The target is a bacterial CinA C-terminal domain-containing protein.

Target sequence: MEKKLLETIKKVHVFFKQNGYTLSVAESCTGGLISHLITALPGASIFFEAGVVSYSADAKSSLLEVSRDCINRYGVVSPETAREMAEKIRRLTDTDFSLSTTGNLGPDVLEGKERGLIFIAVRMRRKTAVRELRLKGPRGKIKEEASLLALQFLLEIADKQETDQRKFR

Starting nanobody, numbered sequentially rather than by an antibody scheme: QVQLVESGGGLVQPGGSLRLSCAASGRFEEIPNINWVRQPPGKGLEWVSGIYLEVGWKTYADSVEGRFTIIRDNDKKMVYLQMTSLKTEDTAVYYCARTPGRRREFEYEGQGTQVTVSS

Co-folded model of the target and the binder:
């Protein structure tokens, strides 16, 4: 496990445990790697409720209830699908935060979209933040980088939400 | 168990610098986080900066980011707030505090330290 990745996972554990938040994850292109990384350190059960891998378009509808209209209009590699995945897993698990990933690891073009195009989303109670990633390299490296960047995005959004709430204490 | 005591306040001119200290009594290594909060004259408490001590992760309010730096010194069991480019709106009593888990209230026991920024 890379040093940067371990540092990020430790921050996720510290943040969620110390602030009393819960987390769920909906993965596609990362294939369960984010959930694996979160559970690699002891104590994940304190805050981590569930990780779901919805790899096919049909699984996104059947497991997460992502609308078929969303998938038909925008495809599985889209900010709209990433948003719905995060919103649906949060609703299904009733967690404070959720994180989703969907994208094209390559090597081929998918839905007319280049390899390395990935969308990540973080859902909290009232809003969803979405980010586009454009990654390069072999499939395995893109998967690892996307997982790291998704966890870093989660920390960025969750920290901003926490610091905004502190203003009313 | 653990008590946090702040010091280092004073009178400075706008644009000046000042370093506040937070001394921890007891078992410093068991403190999960330390935060700086301030109370401007006639106003309620506002959060300034925090650090998750185990991982060294530093966080800042928008109003102070780029001007203030939170610093830990494990050898001296201290946390500091290095303030630069001070403005009159930074005038406040500053406290160092902990945040217990599910309770999102800051816990502080010190008297605070007064920072006054004026010409």
């Amino acid at each position: 496990m890379e040093k940067k990745l371990l540092e990020t996972i430790k921050k996720v554990h510290v943040f969620f445990k110390q602030n009393g938040y819960t987390l769920s994850v909906a993965e596609s292109c990362t294939g369960g790697l984010i959930s694996h990384l979160i559970t690699a350190l002891p104590g994940a059960s304190i805050f981590f409720e569930a990780g779901v891998v919805s790899y096919s378009a049909d699984a996104k509808s059947s497991l997460l209830e992502v609308s078929r209209d969303c998938i038909n209009r925008y495809g599985v590699v889209s900010p709209e699908t990433a948003r719905e995945m995060a919103e649906k897993i949060r609703r299904l698990t009733d967690t404070d935060f959720s994180l989703s990933t969907t994208g094209n690891l390559g090597p081929d073009v998918l839905e007319g979209k280049e390899r390395g195009l990935i969308f990540i989303a973080v859902r909290m109670r009232r809003k969803t933040a979405v980010r586009e990633l454009r990654l390069k390299g072999p499939r395995g490296k893109i998967k690892e980088e996307a997982s790291l960047l998704a966890l870093q995005f989660l920390l960025e959004i969750a920290d901003k939400q926490e610091t905004d709430q502190r203003k009313f204490r | 168990q653990v008590q946090l005591v702040e010091s280092g306040g004073g009178l400075v001119q706008p644009g000046g610098s000042l370093r506040l200290s937070c001394a921890a009594s007891g078992r410093f290594e068991e403190i999960p986080n330390i935060n700086w909060v301030r109370q401007p004259p006639g106003k309620g408490l506002e959060w300034v900066s925090g650090i998750y001590l185990e991982v060294g992760w530093k966080t800042y309010a928008d109003s102070v980011e780029g001007r203030f730096t939170i610093i830990r010194d494990n050898d001296k069991k201290m946390v500091y707030l290095q303030m630069t480019s001070l403005k009159t709106e930074d005038t406040a009593v500053y406290y160092c505090a902990r945040t217990p888990g599910r309770r999102r209230e800051f816990e502080y026991e010190g008297q605070g330290t007064q920072v006054t920024v004026s010409s």

All structures and outcomes here are computed predictions, and none has been checked by experiment.

## Round 1: Arg103 and Phe106

Problem: The binder's Arg103 has no steady partner, while its Phe106 rests against target Arg166 and Arg169. What happens with Arg103 to Lys and Phe106 to Leu?

Solution: Predicted binding is stronger, and both substitutions are kept. Leu106 lies against target Arg166 and Phe168 and forms backbone-to-backbone hydrogen bonds with Lys167 and Arg169. Binder Glu105 and Tyr108 also gain contacts along this target strand. The strand pairing probably outweighs placing Lys103 near the like charge of target Arg169, though this round cannot separate the substitutions.

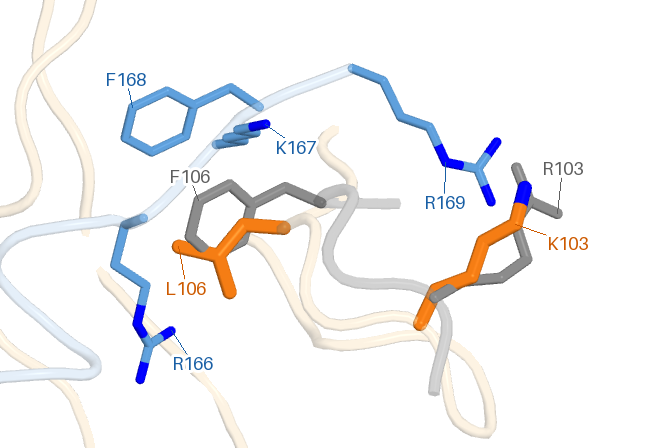
Phe106 to Leu and Arg103 to Lys, with old side chains in gray, new ones in orange, and target Arg166, Lys167, Phe168 and Arg169 in blue. Each close-up shows one of several predicted models, with close polar atoms joined by dashes; a bond that most other predictions lack is treated as absent in the text.

## Round 2: Gly101

Problem: Binder Gly101 only grazes target Gln18. How does Gly101 to Pro fare?

Solution: It ranks higher and becomes the best design so far. Pro101 also just grazes Gln18, but binder Arg102 gains a backbone hydrogen bond to that residue. Meanwhile, binder Asn33 and Tyr108 lose contacts with target Gln18 and Arg169, respectively. Proline restricts the backbone and may hold this loop in a shape that suits the target.

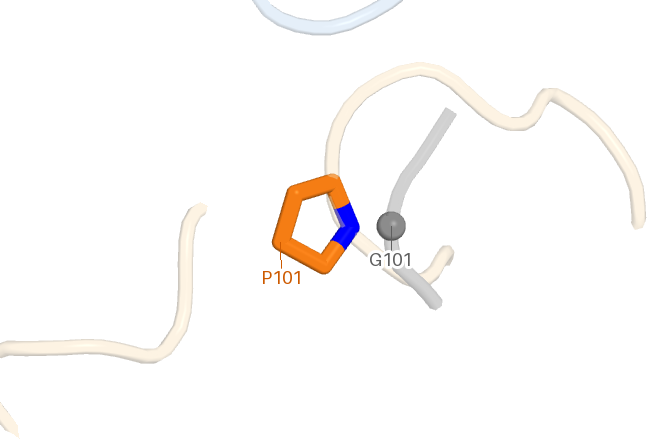
Gly101 to Pro, with no target residue near enough to be drawn.

## Round 3: Lys103

Problem: Binder Lys103 now brushes target Gln18. Does changing Lys103 to Arg matter?

Solution: The ranking is essentially unchanged, so Lys103 stays. Arg103 sits near the positive target Arg169, and binder Asn33 regains its hydrogen bond to target Gln18. The tie suggests that Leu106 drove the gain in round 1.

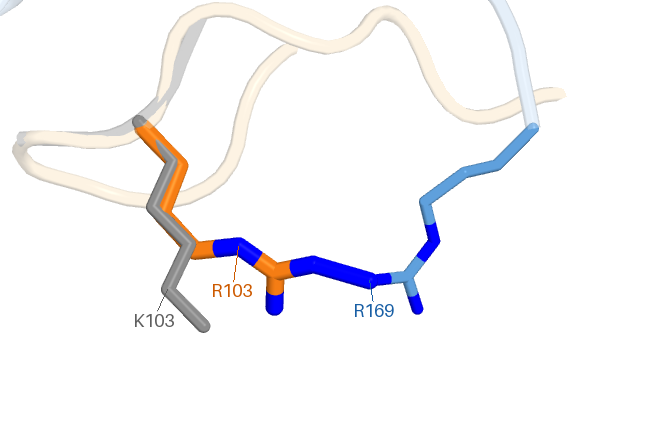
Lys103 to Arg, beside target Arg169.

## Round 4: Glu30 and Pro32

Problem: Binder Glu30 makes no lasting contact, while Pro32 leans on target Gln18 and hydrogen bonds to it through the backbone. What comes of Glu30 to Asp with Pro32 to His?

Solution: Predicted binding is about the same, and neither is kept. Asp30 finds no steady partner either, and His32 still lies against Gln18 without the hydrogen bond, which hints that this bond is dispensable.

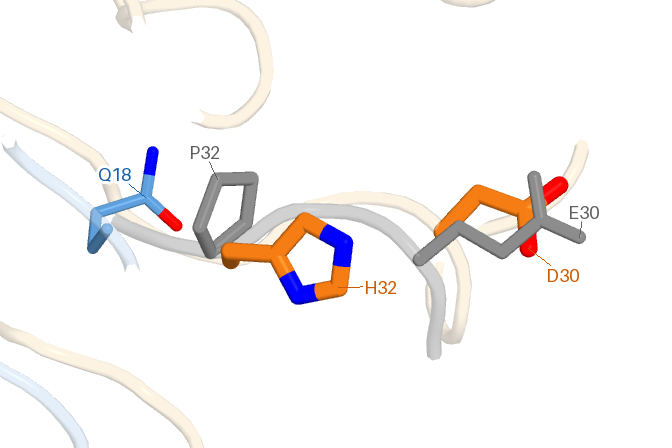
Pro32 to His and Glu30 to Asp, with target Gln18.

## Round 5: Asn35 and Trp57

Problem: Binder Asn35 scarcely reaches target Arg166, whereas binder Trp57 nestles against target Lys11, Phe15, Leu155 and Asp159. What is the effect of Asn35 to Ser plus Trp57 to Tyr?

Solution: The variant is far inferior by the score and is dropped. It cannot be placed reliably on the target, so its contacts are unknown. Tyrosine may be too small to span the helical surface that tryptophan covers, but Ser35 could share the blame.

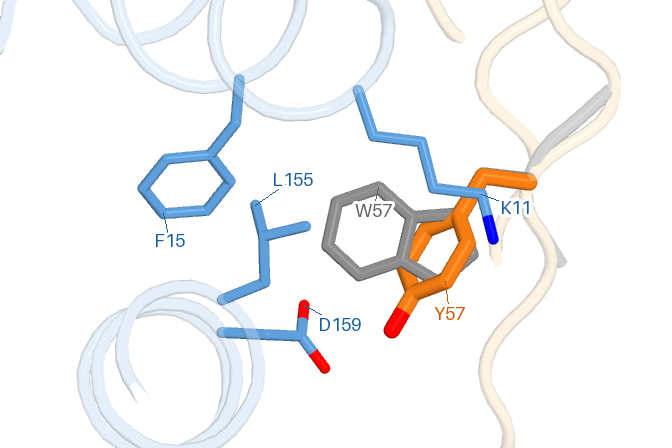
Trp57 to Tyr, laid onto the earlier design's pose, with target Lys11, Phe15, Leu155 and Asp159.

## Round 6: Glu54 and Trp57

Problem: Binder Glu54 touches target Val14, next to the patch under binder Trp57. How about Glu54 to Leu together with Trp57 to Asn?

Solution: Predicted binding is much weaker, and the pair is discarded. No dependable bound structure emerges. Losing the large aromatic ring is a plausible cause, though either substitution could be responsible.

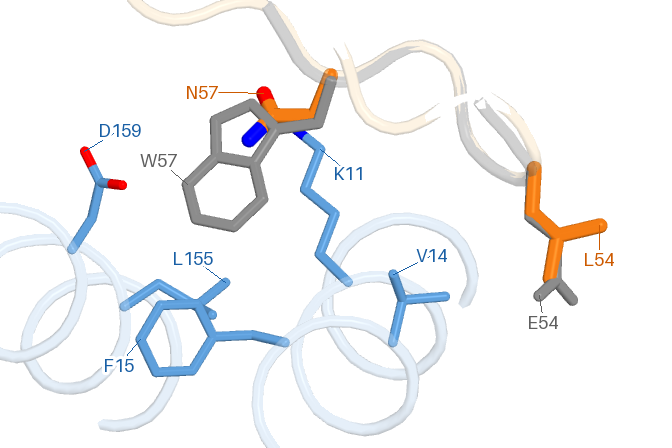
Trp57 to Asn and Glu54 to Leu, laid onto the earlier design's pose, with target Lys11, Val14, Phe15, Leu155 and Asp159.

## Round 7: Glu107

Problem: Binder Glu107 lies against target Arg169. What does shortening it, Glu107 to Asp, do?

Solution: The two designs rank about level, so Glu107 remains. Asp107 forms a salt bridge with Arg169, but both side chains are negative, and the bridge may add little to the existing attraction.

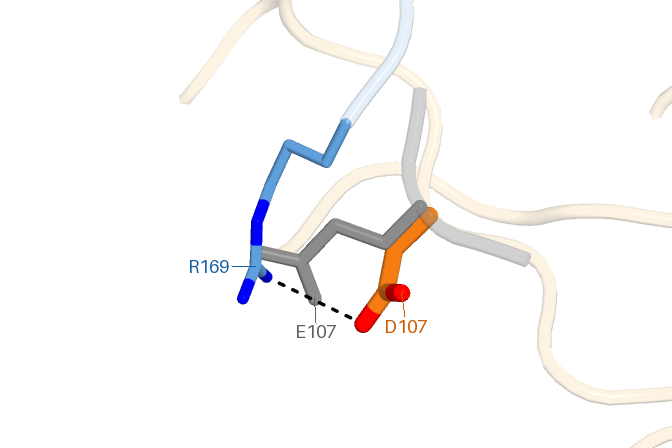
Glu107 to Asp, next to target Arg169.

## Round 8: Glu105

Problem: Binder Glu105 forms a salt bridge with target Arg169. How does the design respond to Glu105 to Arg?

Solution: The substitution is expected to reduce affinity and is not kept. Arg105 still touches Arg169, and binder Tyr52 gains contact with target Gln18, but the salt bridge is gone. Trading attraction for repulsion is the likely cost.

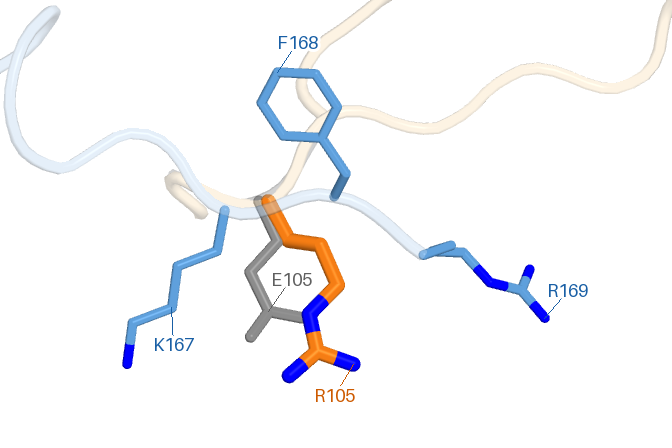
Glu105 to Arg, with target Lys167, Phe168 and Arg169.

## Round 9: Glu54

Problem: Binder Glu54 rests on the hydrophobic target Val14. What does Glu54 to Leu do by itself?

Solution: It underperforms badly in silico, so Glu54 stays. The variant has no trustworthy placement, and the Val14 contact does not explain why, since leucine should suit such a neighbor. This substitution alone could account for round 6, leaving the effect of Asn57 unresolved.

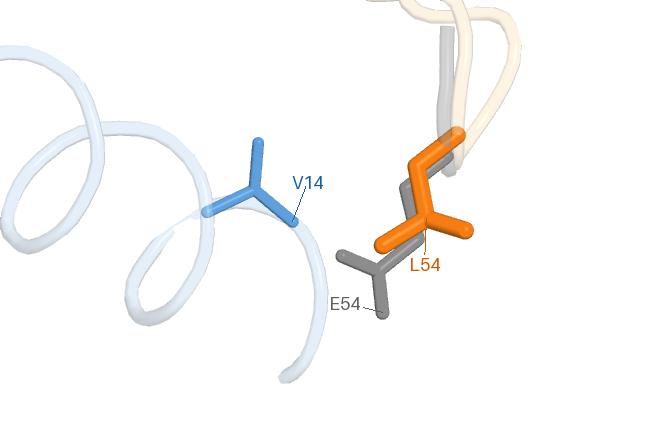
Glu54 to Leu, beside target Val14.

## Round 10: Pro32

Problem: Binder Pro32 meets target Gln18 through packing and a backbone hydrogen bond. Where does Pro32 to Thr rank?

Solution: It roughly ties with the best design so far, which keeps Pro32. Thr32 hydrogen bonds to Gln18 and binder Tyr52 also reaches that residue, while binder Glu54 leaves target Val14. These exchanges appear to cancel.

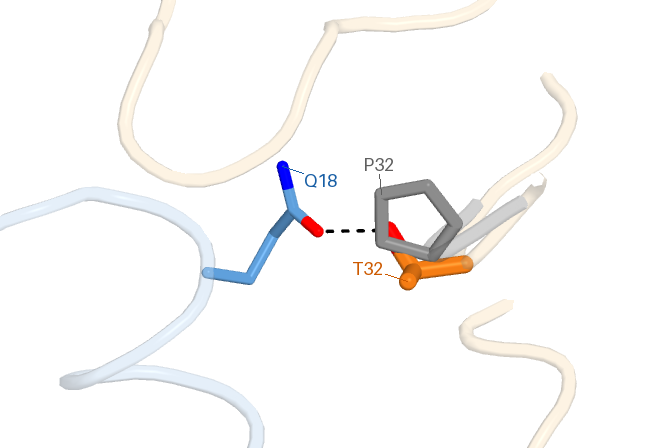
Pro32 to Thr, with target Gln18.

## Round 11: Leu106

Problem: Binder Leu106 sits against target Arg166 and Phe168, pairing its backbone with Lys167 and Arg169. What follows from Leu106 to Tyr?

Solution: The variant outperforms the best design so far in silico and replaces it. Tyr106 keeps the packing and the Lys167 bond, though not the Arg169 bond. Binder Asn35 and Thr99 now engage target Arg166, and binder Tyr52 hydrogen bonds to target Asp159, while binder Trp47 and Arg104 give up some packing. The larger, polar ring may settle the interface around Arg166. Aromaticity alone is an unlikely explanation, given that phenylalanine started here.

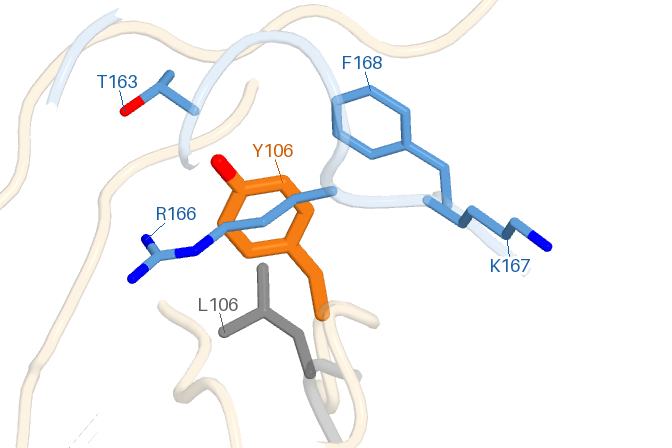
Leu106 to Tyr, among target Thr163, Arg166, Lys167 and Phe168.

## Round 12: Thr99

Problem: Binder Thr99 presses against target Arg166. Does Thr99 to Ser make a difference?

Solution: Predicted binding holds steady, and Thr99 is retained. Ser99 keeps the contact and hydrogen bonds to Arg166, while binder Asn35 loses its own bond there. Binder Tyr106 and Tyr108 add contacts with the target strand, to no evident benefit. Either small hydroxyl side chain seems to serve.

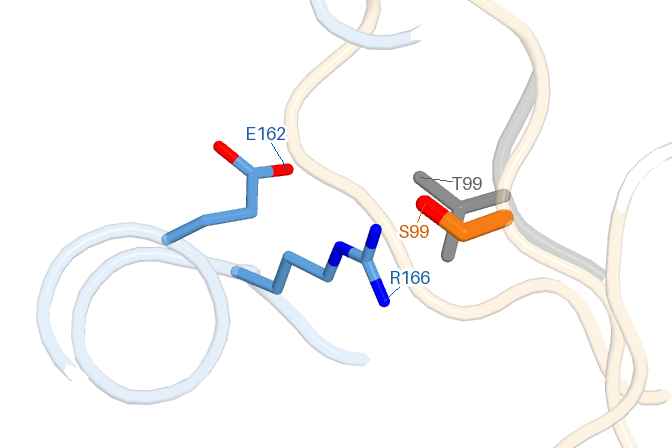
Thr99 to Ser, with target Glu162 and Arg166.

## Round 13: Pro101

Problem: Binder Pro101 has only glancing contact with target Gln18. What happens on reverting Pro101 to Gly?

Solution: The design ranks far lower, so the proline stays. Gly101 merely skims target Gln18, Asn19 and Gly20, and direct contacts do not explain the drop. As in round 2, loop stiffness is the likelier reason, because a flexible loop gives up more freedom when it binds.

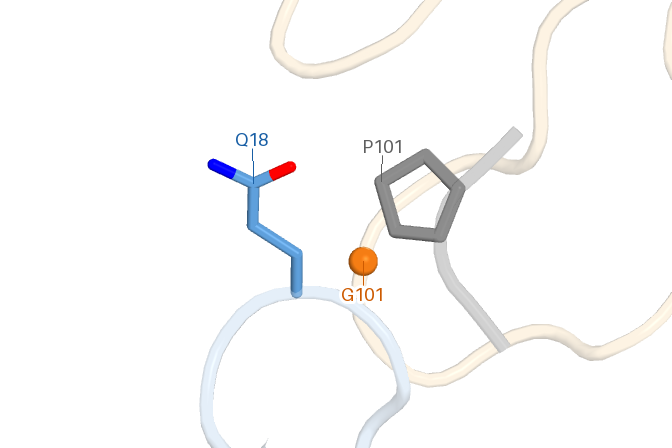
Pro101 to Gly, near target Gln18.

## Round 14: Val55

Problem: Binder Val55 fits against Lys10, Lys11 and Val14 on a target helix. How does Val55 to Tyr compare?

Solution: It is expected to reduce affinity sharply and is set aside. The modelled complex is too uncertain to read contacts from. The tyrosine ring is probably too bulky for a spot where valine lies close to the helix.

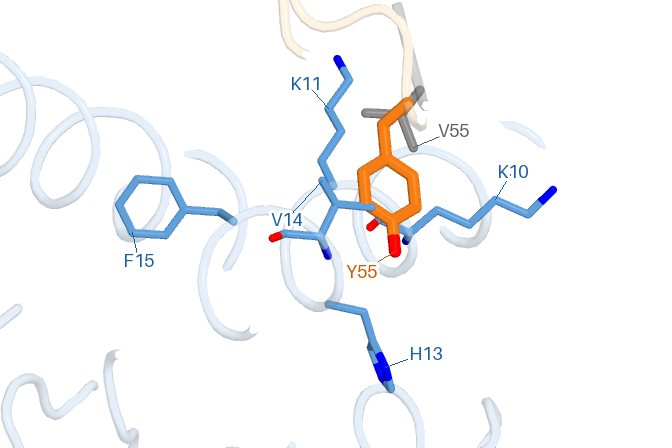
Val55 to Tyr, laid onto the earlier design's pose, with target Lys10, Lys11, His13, Val14 and Phe15.

## Round 15: Arg104 and Glu105

Problem: Binder Arg104 hydrogen bonds to target Tyr21 and the Asn19 backbone, lies on Tyr21, forms a salt bridge with Glu162 and pairs backbones with Lys167. Binder Glu105 touches target Lys167 and forms a salt bridge with Arg169. What do Arg104 to Ser and Glu105 to Asp do together?

Solution: Predicted binding is far weaker, and both are rejected. No credible binding arrangement is found. Serine presumably cannot reach arginine's partners, and aspartate may fall short of Arg169, but their separate effects are unknown.

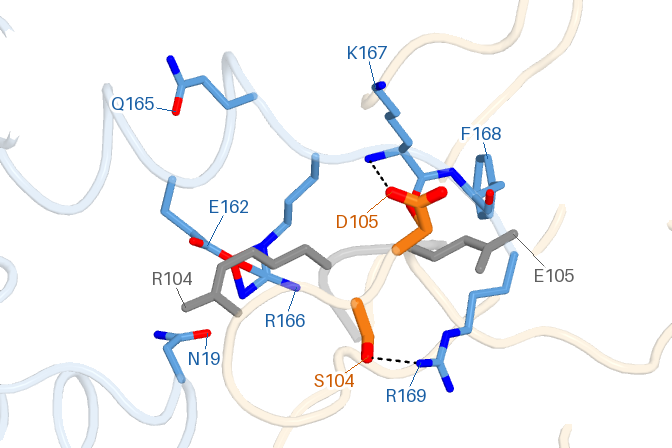
Arg104 to Ser and Glu105 to Asp, with target residues including Asn19, Glu162, Lys167 and Arg169.

## Round 16: Asn33

Problem: Binder Asn33 is barely within reach of target Gln18 and Arg166. What is the result of Asn33 to Gln?

Solution: The variant is superior by the score and is kept. Gln33 hydrogen bonds to Arg166 in place of binder Asn35, probably thanks to its extra length. Binder Tyr106 gains hydrogen bonds to the backbones of target Thr163 and Arg169, and binder Tyr52 trades target Val14 and Asn19 for Gln18.

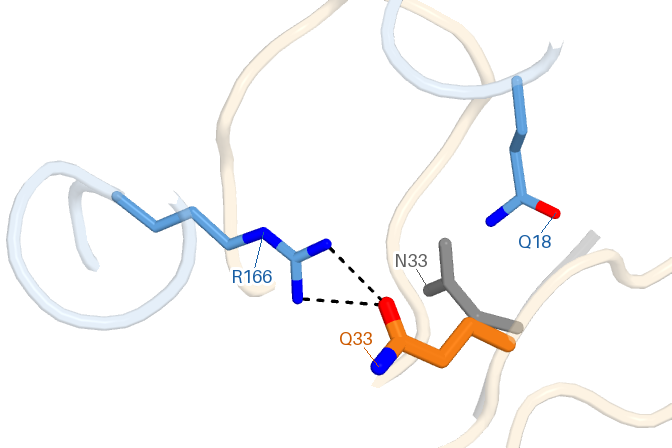
Asn33 to Gln, with target Gln18 and Arg166.

## What this target wants

The best design overall comes from round 16 and ranks far higher than the start. It carries Gln33, Pro101, Lys103 and Tyr106, and its interface is predicted with confidence.

Final sequence: QVQLVESGGGLVQPGGSLRLSCAASGRFEEIPQINWVRQPPGKGLEWVSGIYLEVGWKTYADSVEGRFTIIRDNDKKMVYLQMTSLKTEDTAVYYCARTPPRKREYEYEGQGTQVTVSS

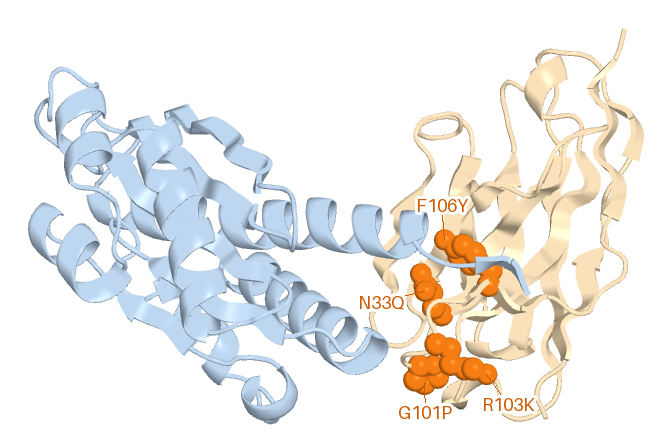
The whole final complex, with the target in pale blue, the binder in pale orange and side chains that differ from the start as orange spheres.

The predictions favor a binder loop that pairs its backbone with the target strand from Lys167 to Arg169. That loop does best with proline at 101, probably for stiffness, tyrosine at 106 against target Arg166 and Phe168, and an acid at 105 facing target Arg169. The long, positive Arg104 looks worth keeping, though it was never changed alone. Nearby, glutamine at binder position 33 reaches target Arg166.

Against the target helices, the predictions favor the binder's compact Val55, its Glu54 and probably its broad Trp57. Binder positions 30, 32, 99, 103 and 107 tolerate the alternatives tried. The computed results argue against glycine at 101, arginine at 105, leucine at 54, a bulky ring at 55, and shortening 104 and 105 together.